# Side-chain replacements in a nanobody against an anti-sigma factor antagonist

The target was an anti-sigma factor antagonist from Leptospiraceae.

Target sequence: MDVQVKDDIRIIKFSGAILKVDSDEIEKELSKLTQSSVKKIILDLTKVHNICSTALGIFVATKRKLKPMNGDIKVIVVDEDLIQLFEITMLDKVFEIFPDLSAAMEGFQLDEEDSN

Starting nanobody, numbered sequentially along the chain: QVQLVESGGGLVQAGASLRLSCAASGSISDVEIYNVGWYRQAPGKQRELVAAIIVVVEETNYADSVKGRFTISRDRAKNMVYLQMNSLKPEDTAVYYCNFRYEGDDKYQQSWGQGTQVTVSS

In silico complex, binder last:
Amino acid sequence: MDVQVKDDIRIIKFSGAILKVDSDEIEKELSKLTQSSVKKIILDLTKVHNICSTALGIFVATKRKLKPMNGDIKVIVVDEDLIQLFEITMLDKVFEIFPDLSAAMEGFQLDEEDSN
Amino acid sequence: QVQLVESGGGLVQAGASLRLSCAASGSISDVEIYNVGWYRQAPGKQRELVAAIIVVVEETNYADSVKGRFTISRDRAKNMVYLQMNSLKPEDTAVYYCNFRYEGDDKYQQSWGQGTQVTVSS
Repeated sequence: MDVQVKDDIRIIKFSGAILKVDSDEIEKELSKLTQSSVKKIILDLTKVHNICSTALGIFVATKRKLKPMNGDIKVIVVDEDLIQLFEITMLDKVFEIFPDLSAAMEGFQLDEEDSN
Repeated sequence: QVQLVESGGGLVQAGASLRLSCAASGSISDVEIYNVGWYRQAPGKQRELVAAIIVVVEETNYADSVKGRFTISRDRAKNMVYLQMNSLKPEDTAVYYCNFRYEGDDKYQQSWGQGTQVTVSS
């Protein structure tokens, strides 16, 4: 998992399969970000084809922690099976889903405009 | 296959409460349940989400129009899903449908109940 910084946004890129064994590291890294006053996270799942429920739970818990700080998580998903998973679970109603990084970053810009 | 039967609908006055029940049966132990929920359809309108439990992360999702008034819950041992509806309004009048979304036989599937009528008079 790779972390990139653009302005006040943290972009976390995953690849392959996100398994239960990966979840402790993911939770640790996301907790560091929320404790350090990071408010804007993009989960880049463009290279992901499988994700376990434990990791999804960590992402939802992180979104909850960001909400009182006026922050959010936005998600990039392109894999058809993963899109279908978000739809059938209704996680597409929990997260804003974007087709690419530009769209996700624009989503944060629009959120800033609405709050003003 | 998962079969769903709703019950608990009826005619009530505005401000009253109702509790809807959804009994699930069939091959429930053979499937992985991802989502359970309640939808409603008023005459001349599209079916809309009312409330759902996102089972994979154990979170609830509510339509804005029912937040604070309706509560979805689940009894896994009894294969029941409930919708507690408080402070009912005439605008809540609709046929209410239970929905399960699951994976069985390596396919994503849904099951719907036949619906139960809720009518709220002013």

Every structure and binding effect described here was computed, and none was measured.

1. With Y102→D in CDR3, the binder's predicted grip on the target loosened. The tyrosine had only grazed target I88, yet the aspartate variant could not be placed reliably on the target. So slight a contact hardly explained the loss, though the ring may have supported the binder's own loop. The starting design remained the incumbent, the best design so far.

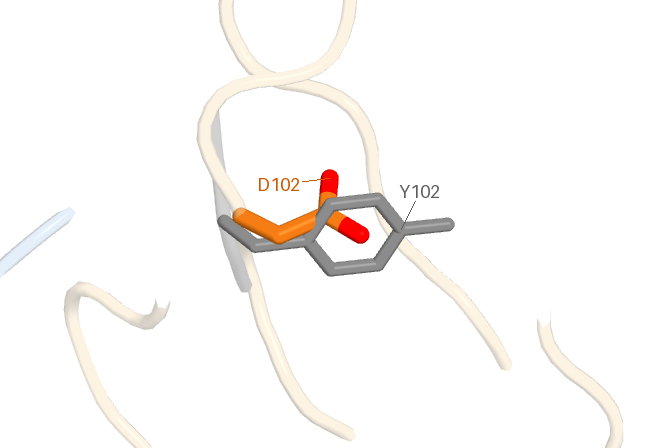
The Y102→D replacement on the earlier pose, with the old side chain gray and the new one orange; target residues, blue in these close-ups, are too distant to be drawn here. Here and below, any dashes link polar atoms that lie close in one sampled model; some don't hold up in repeat predictions, and the text doesn't count them.

2. R101→Q in CDR3 likely made a poorer binder than the incumbent. The arginine had hydrogen-bonded to the backbone of target E87 and lain against target I88 and M90. With glutamine, no dependable pose emerged, perhaps because the shorter side chain offered less reach and less nonpolar surface. R101 stayed.

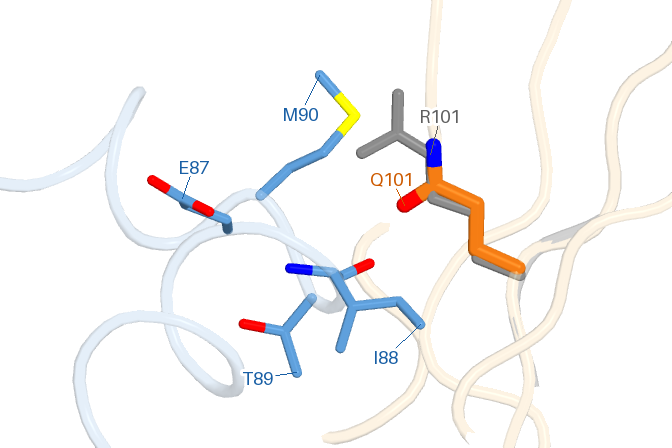
R101→Q laid onto the earlier pose, beside target E87, I88, T89 and M90.

3. Carrying Q109→E, the binder was predicted to bind better than the incumbent. Glutamine and glutamate alike only brushed target I88 from this CDR3 position, so the contacts did not explain the gain. Since the two are nearly the same shape, the added negative charge was a possible cause. The replacement was carried forward.

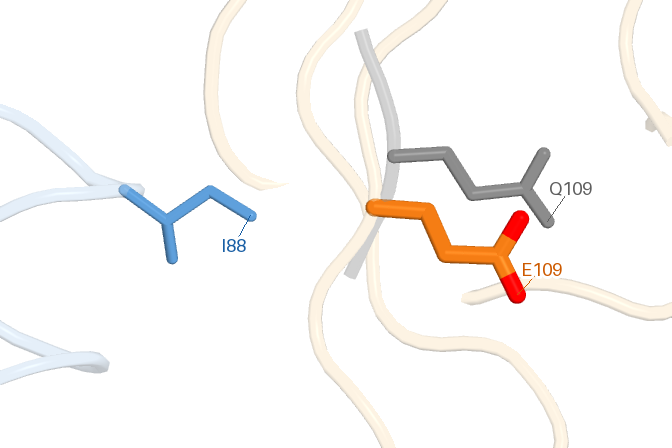
Q109→E, with target I88.

4. When G104→Y was modeled, the complex with the target was destabilized. Neither residue made lasting contact with the target from this CDR3 position, but binder Y34 lost its packing against target L85. Glycine permits backbone shapes that other residues resist, so tyrosine may have disturbed the loop and its neighbors. The incumbent stood.

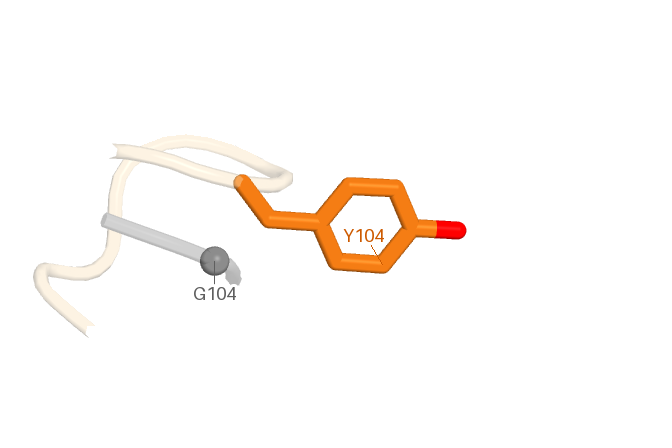
G104→Y, with no target residue near enough to draw.

5. The Y102→F mutant was expected to bind the target about as well as the incumbent. Removing the hydroxyl ended the faint contact with target I88 at no evident cost. Set beside the aspartate in trial 1, this suggested that the aromatic ring mattered more than the hydroxyl or that contact. Y102 was retained.

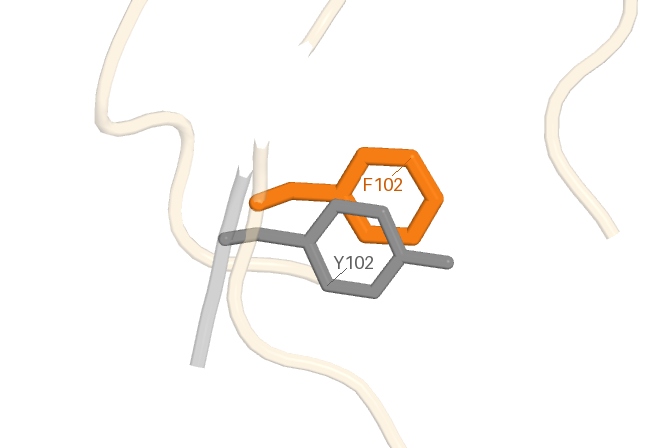
Y102→F, with no target residue within drawing range.

6. For the Y108→N variant, the computed outcome was a far looser binder than the incumbent. This CDR3 tyrosine had rested on Q84, L85 and I88 of the target, and without it the binder found no convincing pose. A small polar amide was probably a poor substitute for a broad ring against leucine and isoleucine. The replacement was discarded.

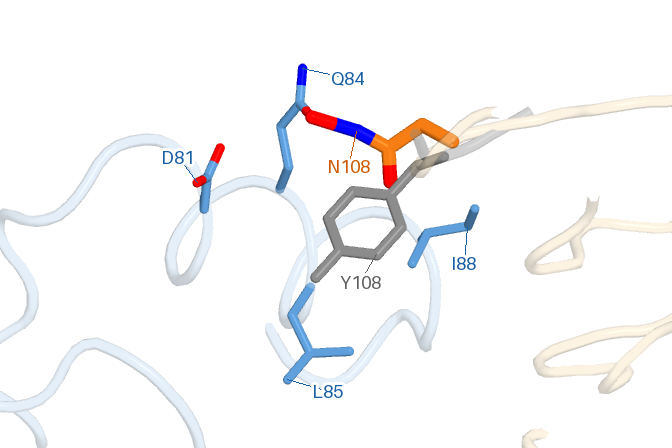
Y108→N, with target D81, Q84, L85 and I88.

7. The predicted grip of the R101→M variant neither tightened nor loosened appreciably. Methionine still lay against target I88 but gave up the contact with M90 and the hydrogen bond to the E87 backbone. The binder shifted: its Y34 left target I88, and its N35 left target T89 and M90. Binder E32 meanwhile gained a salt bridge to target K20 and a hydrogen bond to target S53, which may have offset those losses. The incumbent kept R101.

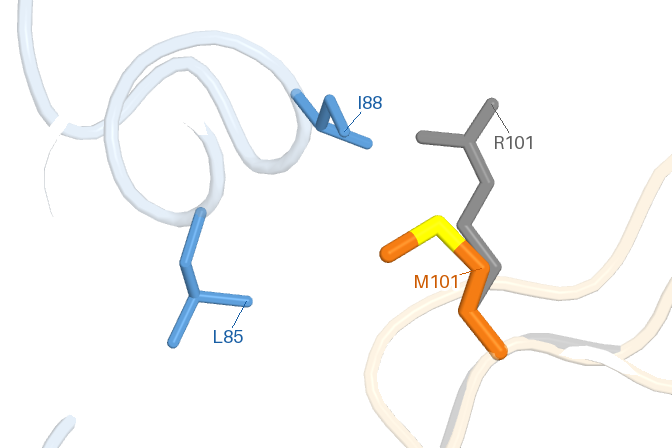
R101→M, with the old binder laid onto the new pose beside target L85 and I88.

8. N35→A + V56→I likely made a better binder than the incumbent. In CDR1, alanine stayed against target M90 while surrendering asparagine's packing on target T89 and its hydrogen bond to that residue's backbone. In CDR2, isoleucine met target S53, T89 and L91, as valine had. Binder framework residue L49 reached target K93, and binder Y34 left target L85. Both replacements added hydrophobic character, which plausibly suited the surface around M90 and L91, but neither could be credited alone. Both were carried forward.

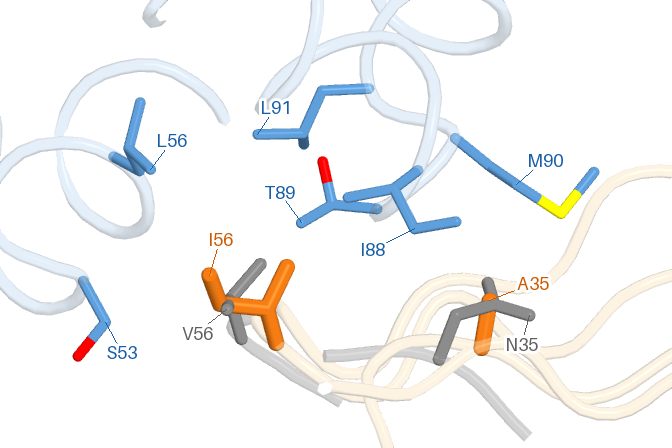
N35→A + V56→I, with target S53, L56, I88, T89, M90 and L91.

9. Carrying S29→D, the binder was predicted to bind much like the incumbent. This CDR1 position had no persistent contact with the target before or after, so the new charge presumably had little to attract or repel. The replacement was not adopted.

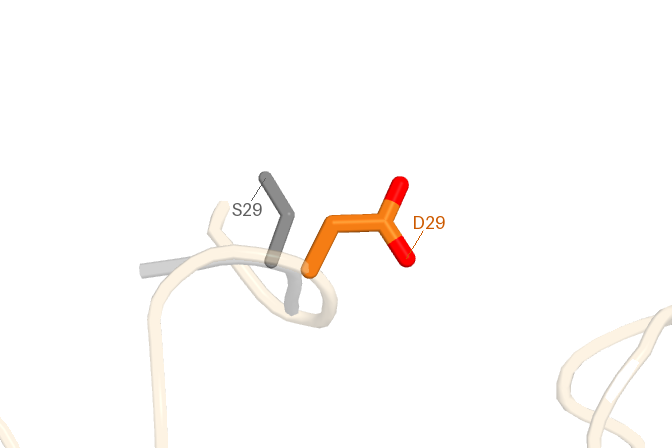
S29→D, with no target residue close enough to show.

10. When R101→Y was modeled, the complex was severely destabilized. Arginine's hydrogen bond to the target E87 backbone and its packing on target I88 and M90 gave way to an uncertain pose. Methionine had been tolerated here, whereas glutamine and tyrosine had not, suggesting a preference for a flexible side chain with a substantial nonpolar stretch. The incumbent was unchanged.

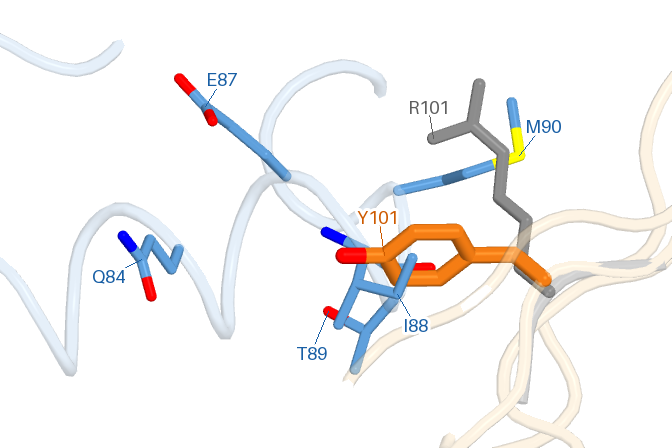
R101→Y laid onto the earlier pose, beside target Q84, E87, I88, T89 and M90.

11. The Y34→S + Y108→R mutant was expected to bind less avidly than the incumbent. In CDR1, serine kept the contact with target T89 but not with I88, while in CDR3 arginine covered target Q84, L85 and I88 as tyrosine had. Binder L49 also parted from target K93, and binder I56 from target L91. Trading two rings for more polar side chains may have left hydrophobic surface poorly covered, though their effects could not be separated. Neither replacement was kept.

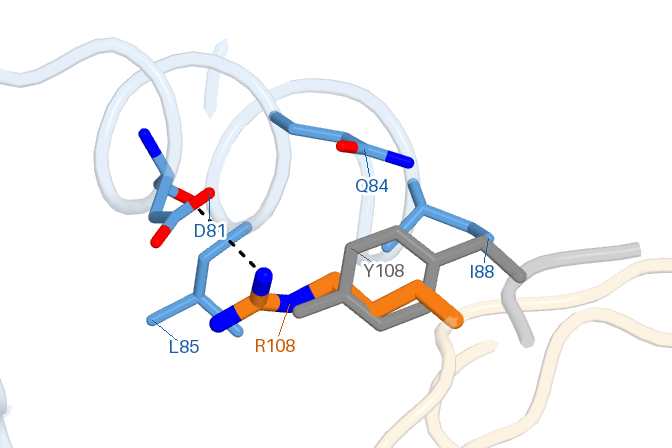
Y108→R, with target D81, Q84, L85 and I88.

12. Y108→N, tried on the incumbent that now included A35 and I56, gave a likely looser binder. Of the tyrosine's target partners Q84, L85 and I88, asparagine retained only I88, and binder I56 lost touch with target S53. A new backbone hydrogen bond from binder E58 to target R64 and new packing of binder N61 on target K93 apparently did not compensate. Y108 stayed.

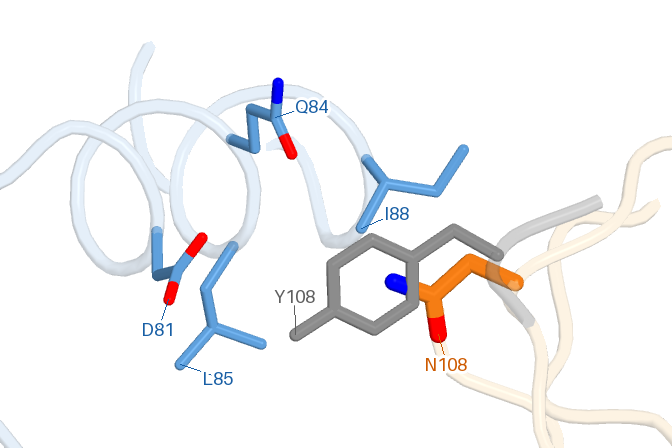
Y108→N, shown among target D81, Q84, L85 and I88.

13. The modeled grip of the Y34→M variant on the target tightened. Tyrosine had lain against target I88 and T89, whereas methionine met S53 and T89. Binder I56 moved from target S53 to L56 and G57, binder I54 gained target V94, and binder L49 left target M90 and K93. A flexible nonpolar side chain may have let CDR2 settle more snugly against the target's helices. This variant became the incumbent.

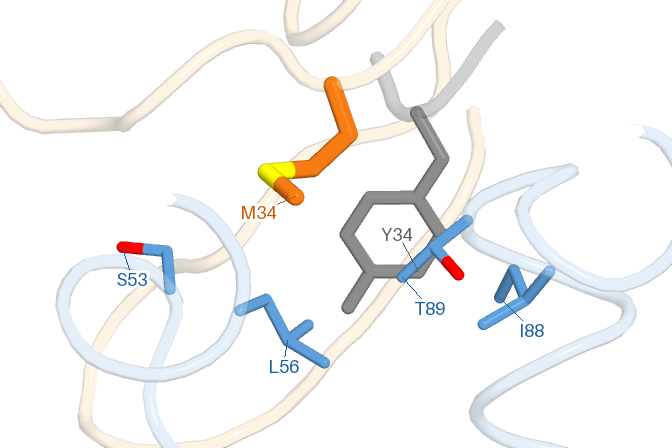
Y34→M, with target S53, L56, I88 and T89.

14. Y108→N alongside M34 likely made a far poorer binder than the incumbent. By now the tyrosine was hydrogen-bonding to the backbone of target I51 and S53 while nestling against target L56, L85, I88 and T89. Asparagine held only I88, and the pose moved. Binder M34 traded target S53 for I88, and binder A35 and L49 gained packing, but binder I54 and I56 lost target V94 and L56, respectively. Asparagine seemed too short to span the site and was rejected.

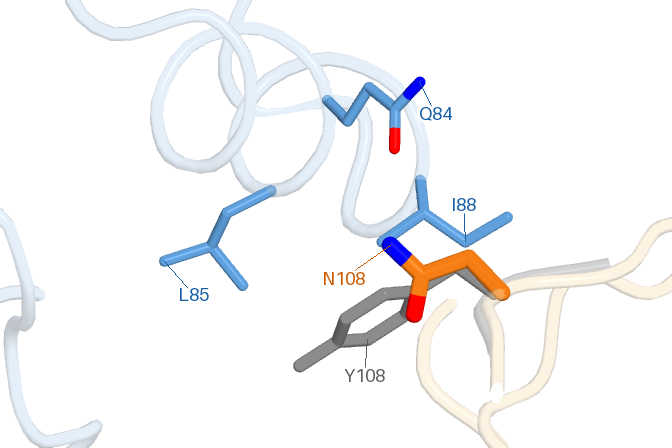
Y108→N, with the old binder laid onto the new pose beside target Q84, L85 and I88.

15. Carrying V57→A in CDR2, the binder was predicted to bind better than the incumbent. Alanine gave up target V60 but preserved the contact with target V94 and the backbone hydrogen bond to target R64. Next door, binder E58 gained packing and a salt bridge with R64, while binder L49 returned to target M90. The smaller side chain may have made room for the opposite charges to meet. The replacement was carried forward.

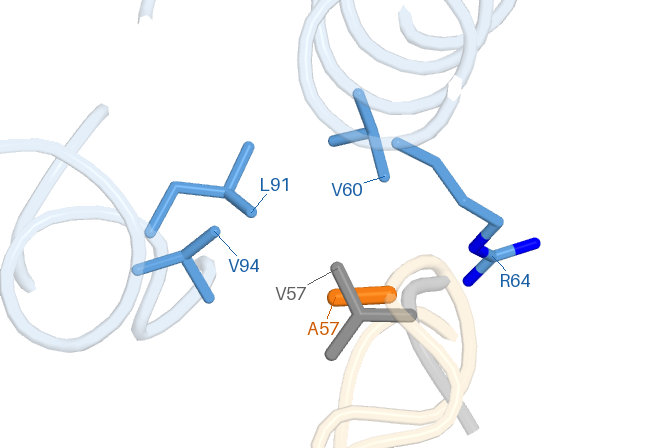
V57→A, with target V60, R64, L91 and V94.

16. When I56→S was modeled, the complex was destabilized. The CDR2 isoleucine had fitted against target L56, G57 and L91, whereas serine only skimmed target V60 and L91. A glycine in a helix leaves a hollow that a partner's bulky nonpolar side chain can fill, and serine was probably too small and polar for that role. I56 was retained.

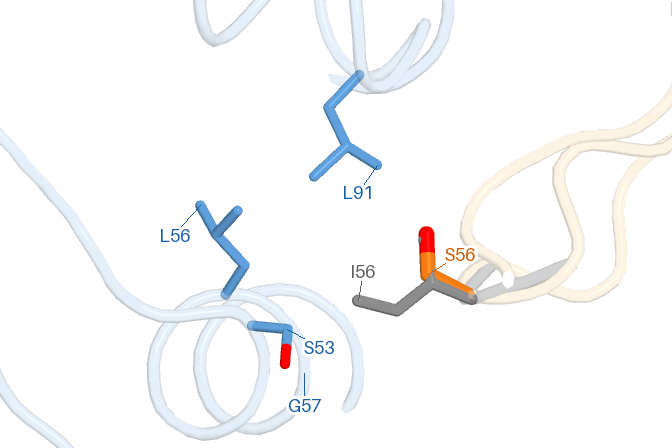
I56→S, with target S53, L56, G57 and L91.

17. The A52→V mutant was expected to bind about as avidly as the incumbent. Both side chains touched target M90 from CDR2, but with valine, binder L49 lost M90 and binder E59 lost target V94. Any benefit from the extra nonpolar bulk may have been canceled by those losses. The incumbent kept A52.

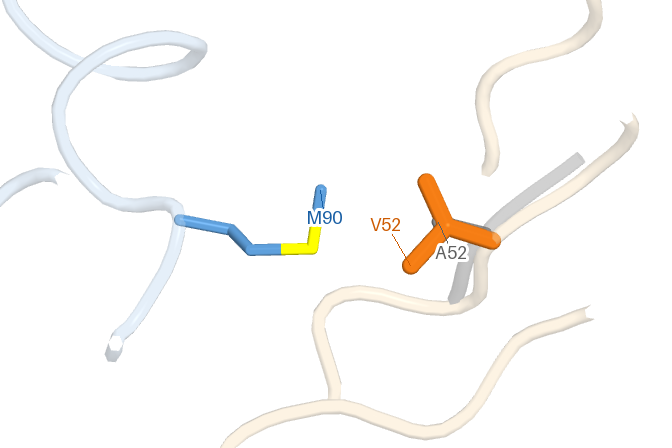
A52→V, with target M90.

18. For the Y108→W variant, the computed outcome was a far looser binder than the incumbent. Tryptophan covered target L56, L85, I88 and T89, as tyrosine had, and also touched S53. However, the hydrogen bonds to the backbone of target I51 and S53 vanished, as did the packing and salt bridge between binder E58 and target R64. Aromatic bulk alone appeared insufficient, which pointed to tyrosine's hydroxyl and particular size. Y108 stayed.

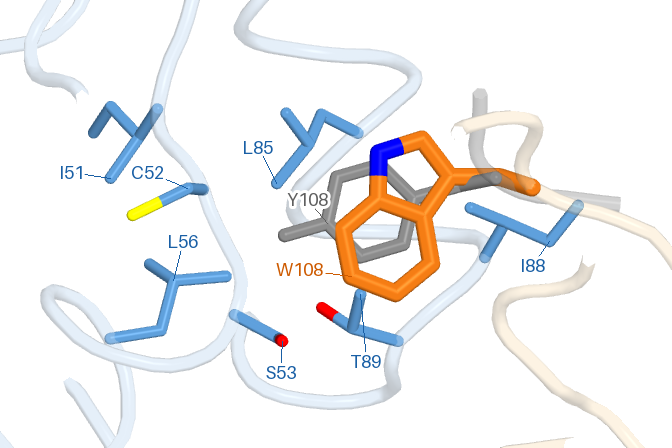
Y108→W, with target I51, C52, S53, L56, L85, I88 and T89.

19. The predicted grip of the A35→Y variant loosened sharply. Tyrosine still touched target M90 from CDR1, but binder L49 and A52 both lost that residue, and binder E59 lost target V94. The large ring probably crowded a space in which several binder side chains had cradled the methionine. The replacement was discarded.

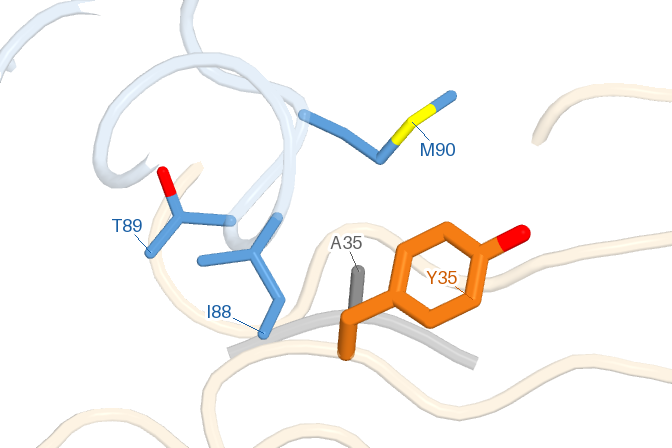
A35→Y, with target I88, T89 and M90.

The best design overall was the incumbent from trial 15, carrying Y34→M + N35→A + V56→I + V57→A + Q109→E. It was predicted to bind far better than the starting nanobody, and its interface was modeled with confidence.

Final sequence: QVQLVESGGGLVQAGASLRLSCAASGSISDVEIMAVGWYRQAPGKQRELVAAIIVIAEETNYADSVKGRFTISRDRAKNMVYLQMNSLKPEDTAVYYCNFRYEGDDKYEQSWGQGTQVTVSS

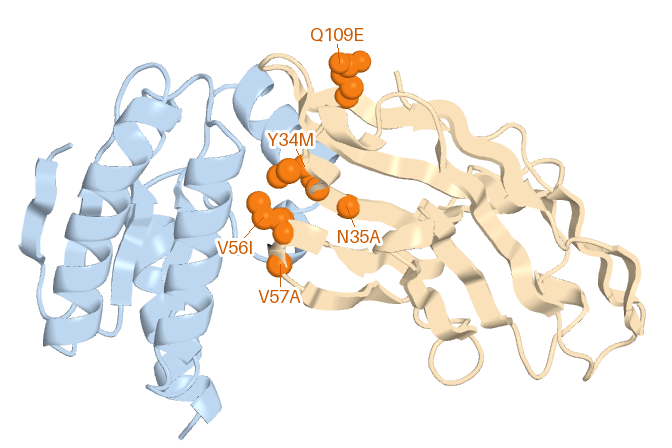
The whole final complex, with the target pale blue, the binder pale orange and the side chains that differ from the start as orange spheres.

Taken together, the predictions favored a binder that covered the target's largely hydrophobic surface at L56, L85, I88, T89, M90, L91 and V94, with polar bonds around it. In the binder's CDR3, they favored tyrosine at 108, which combined broad packing with hydrogen bonds to the target backbone. Position 101 suited a long, flexible side chain: arginine bonded to the backbone of target E87 and I88, while methionine was tolerated in a shifted pose. Binder E103 also hydrogen-bonded to target S53, although it was never varied. An aromatic ring at binder 102, glycine at 104 and glutamate at 109 fared better than the alternatives tried, despite little direct contact.

In CDR1 and CDR2, the predictions favored nonpolar side chains of the appropriate size. These were methionine at 34, isoleucine at 56 and a small residue at 35, where alanine shared target M90 with binder L49, A52 and I54. Alanine was also preferred at 57, beside the salt bridge from binder E58 to target R64. The changes to avoid, by these predictions, were a bulky ring at binder 35, 101 or 104, a shorter polar side chain at 56, 101 or 102, and giving up the tyrosine at 108, even for tryptophan.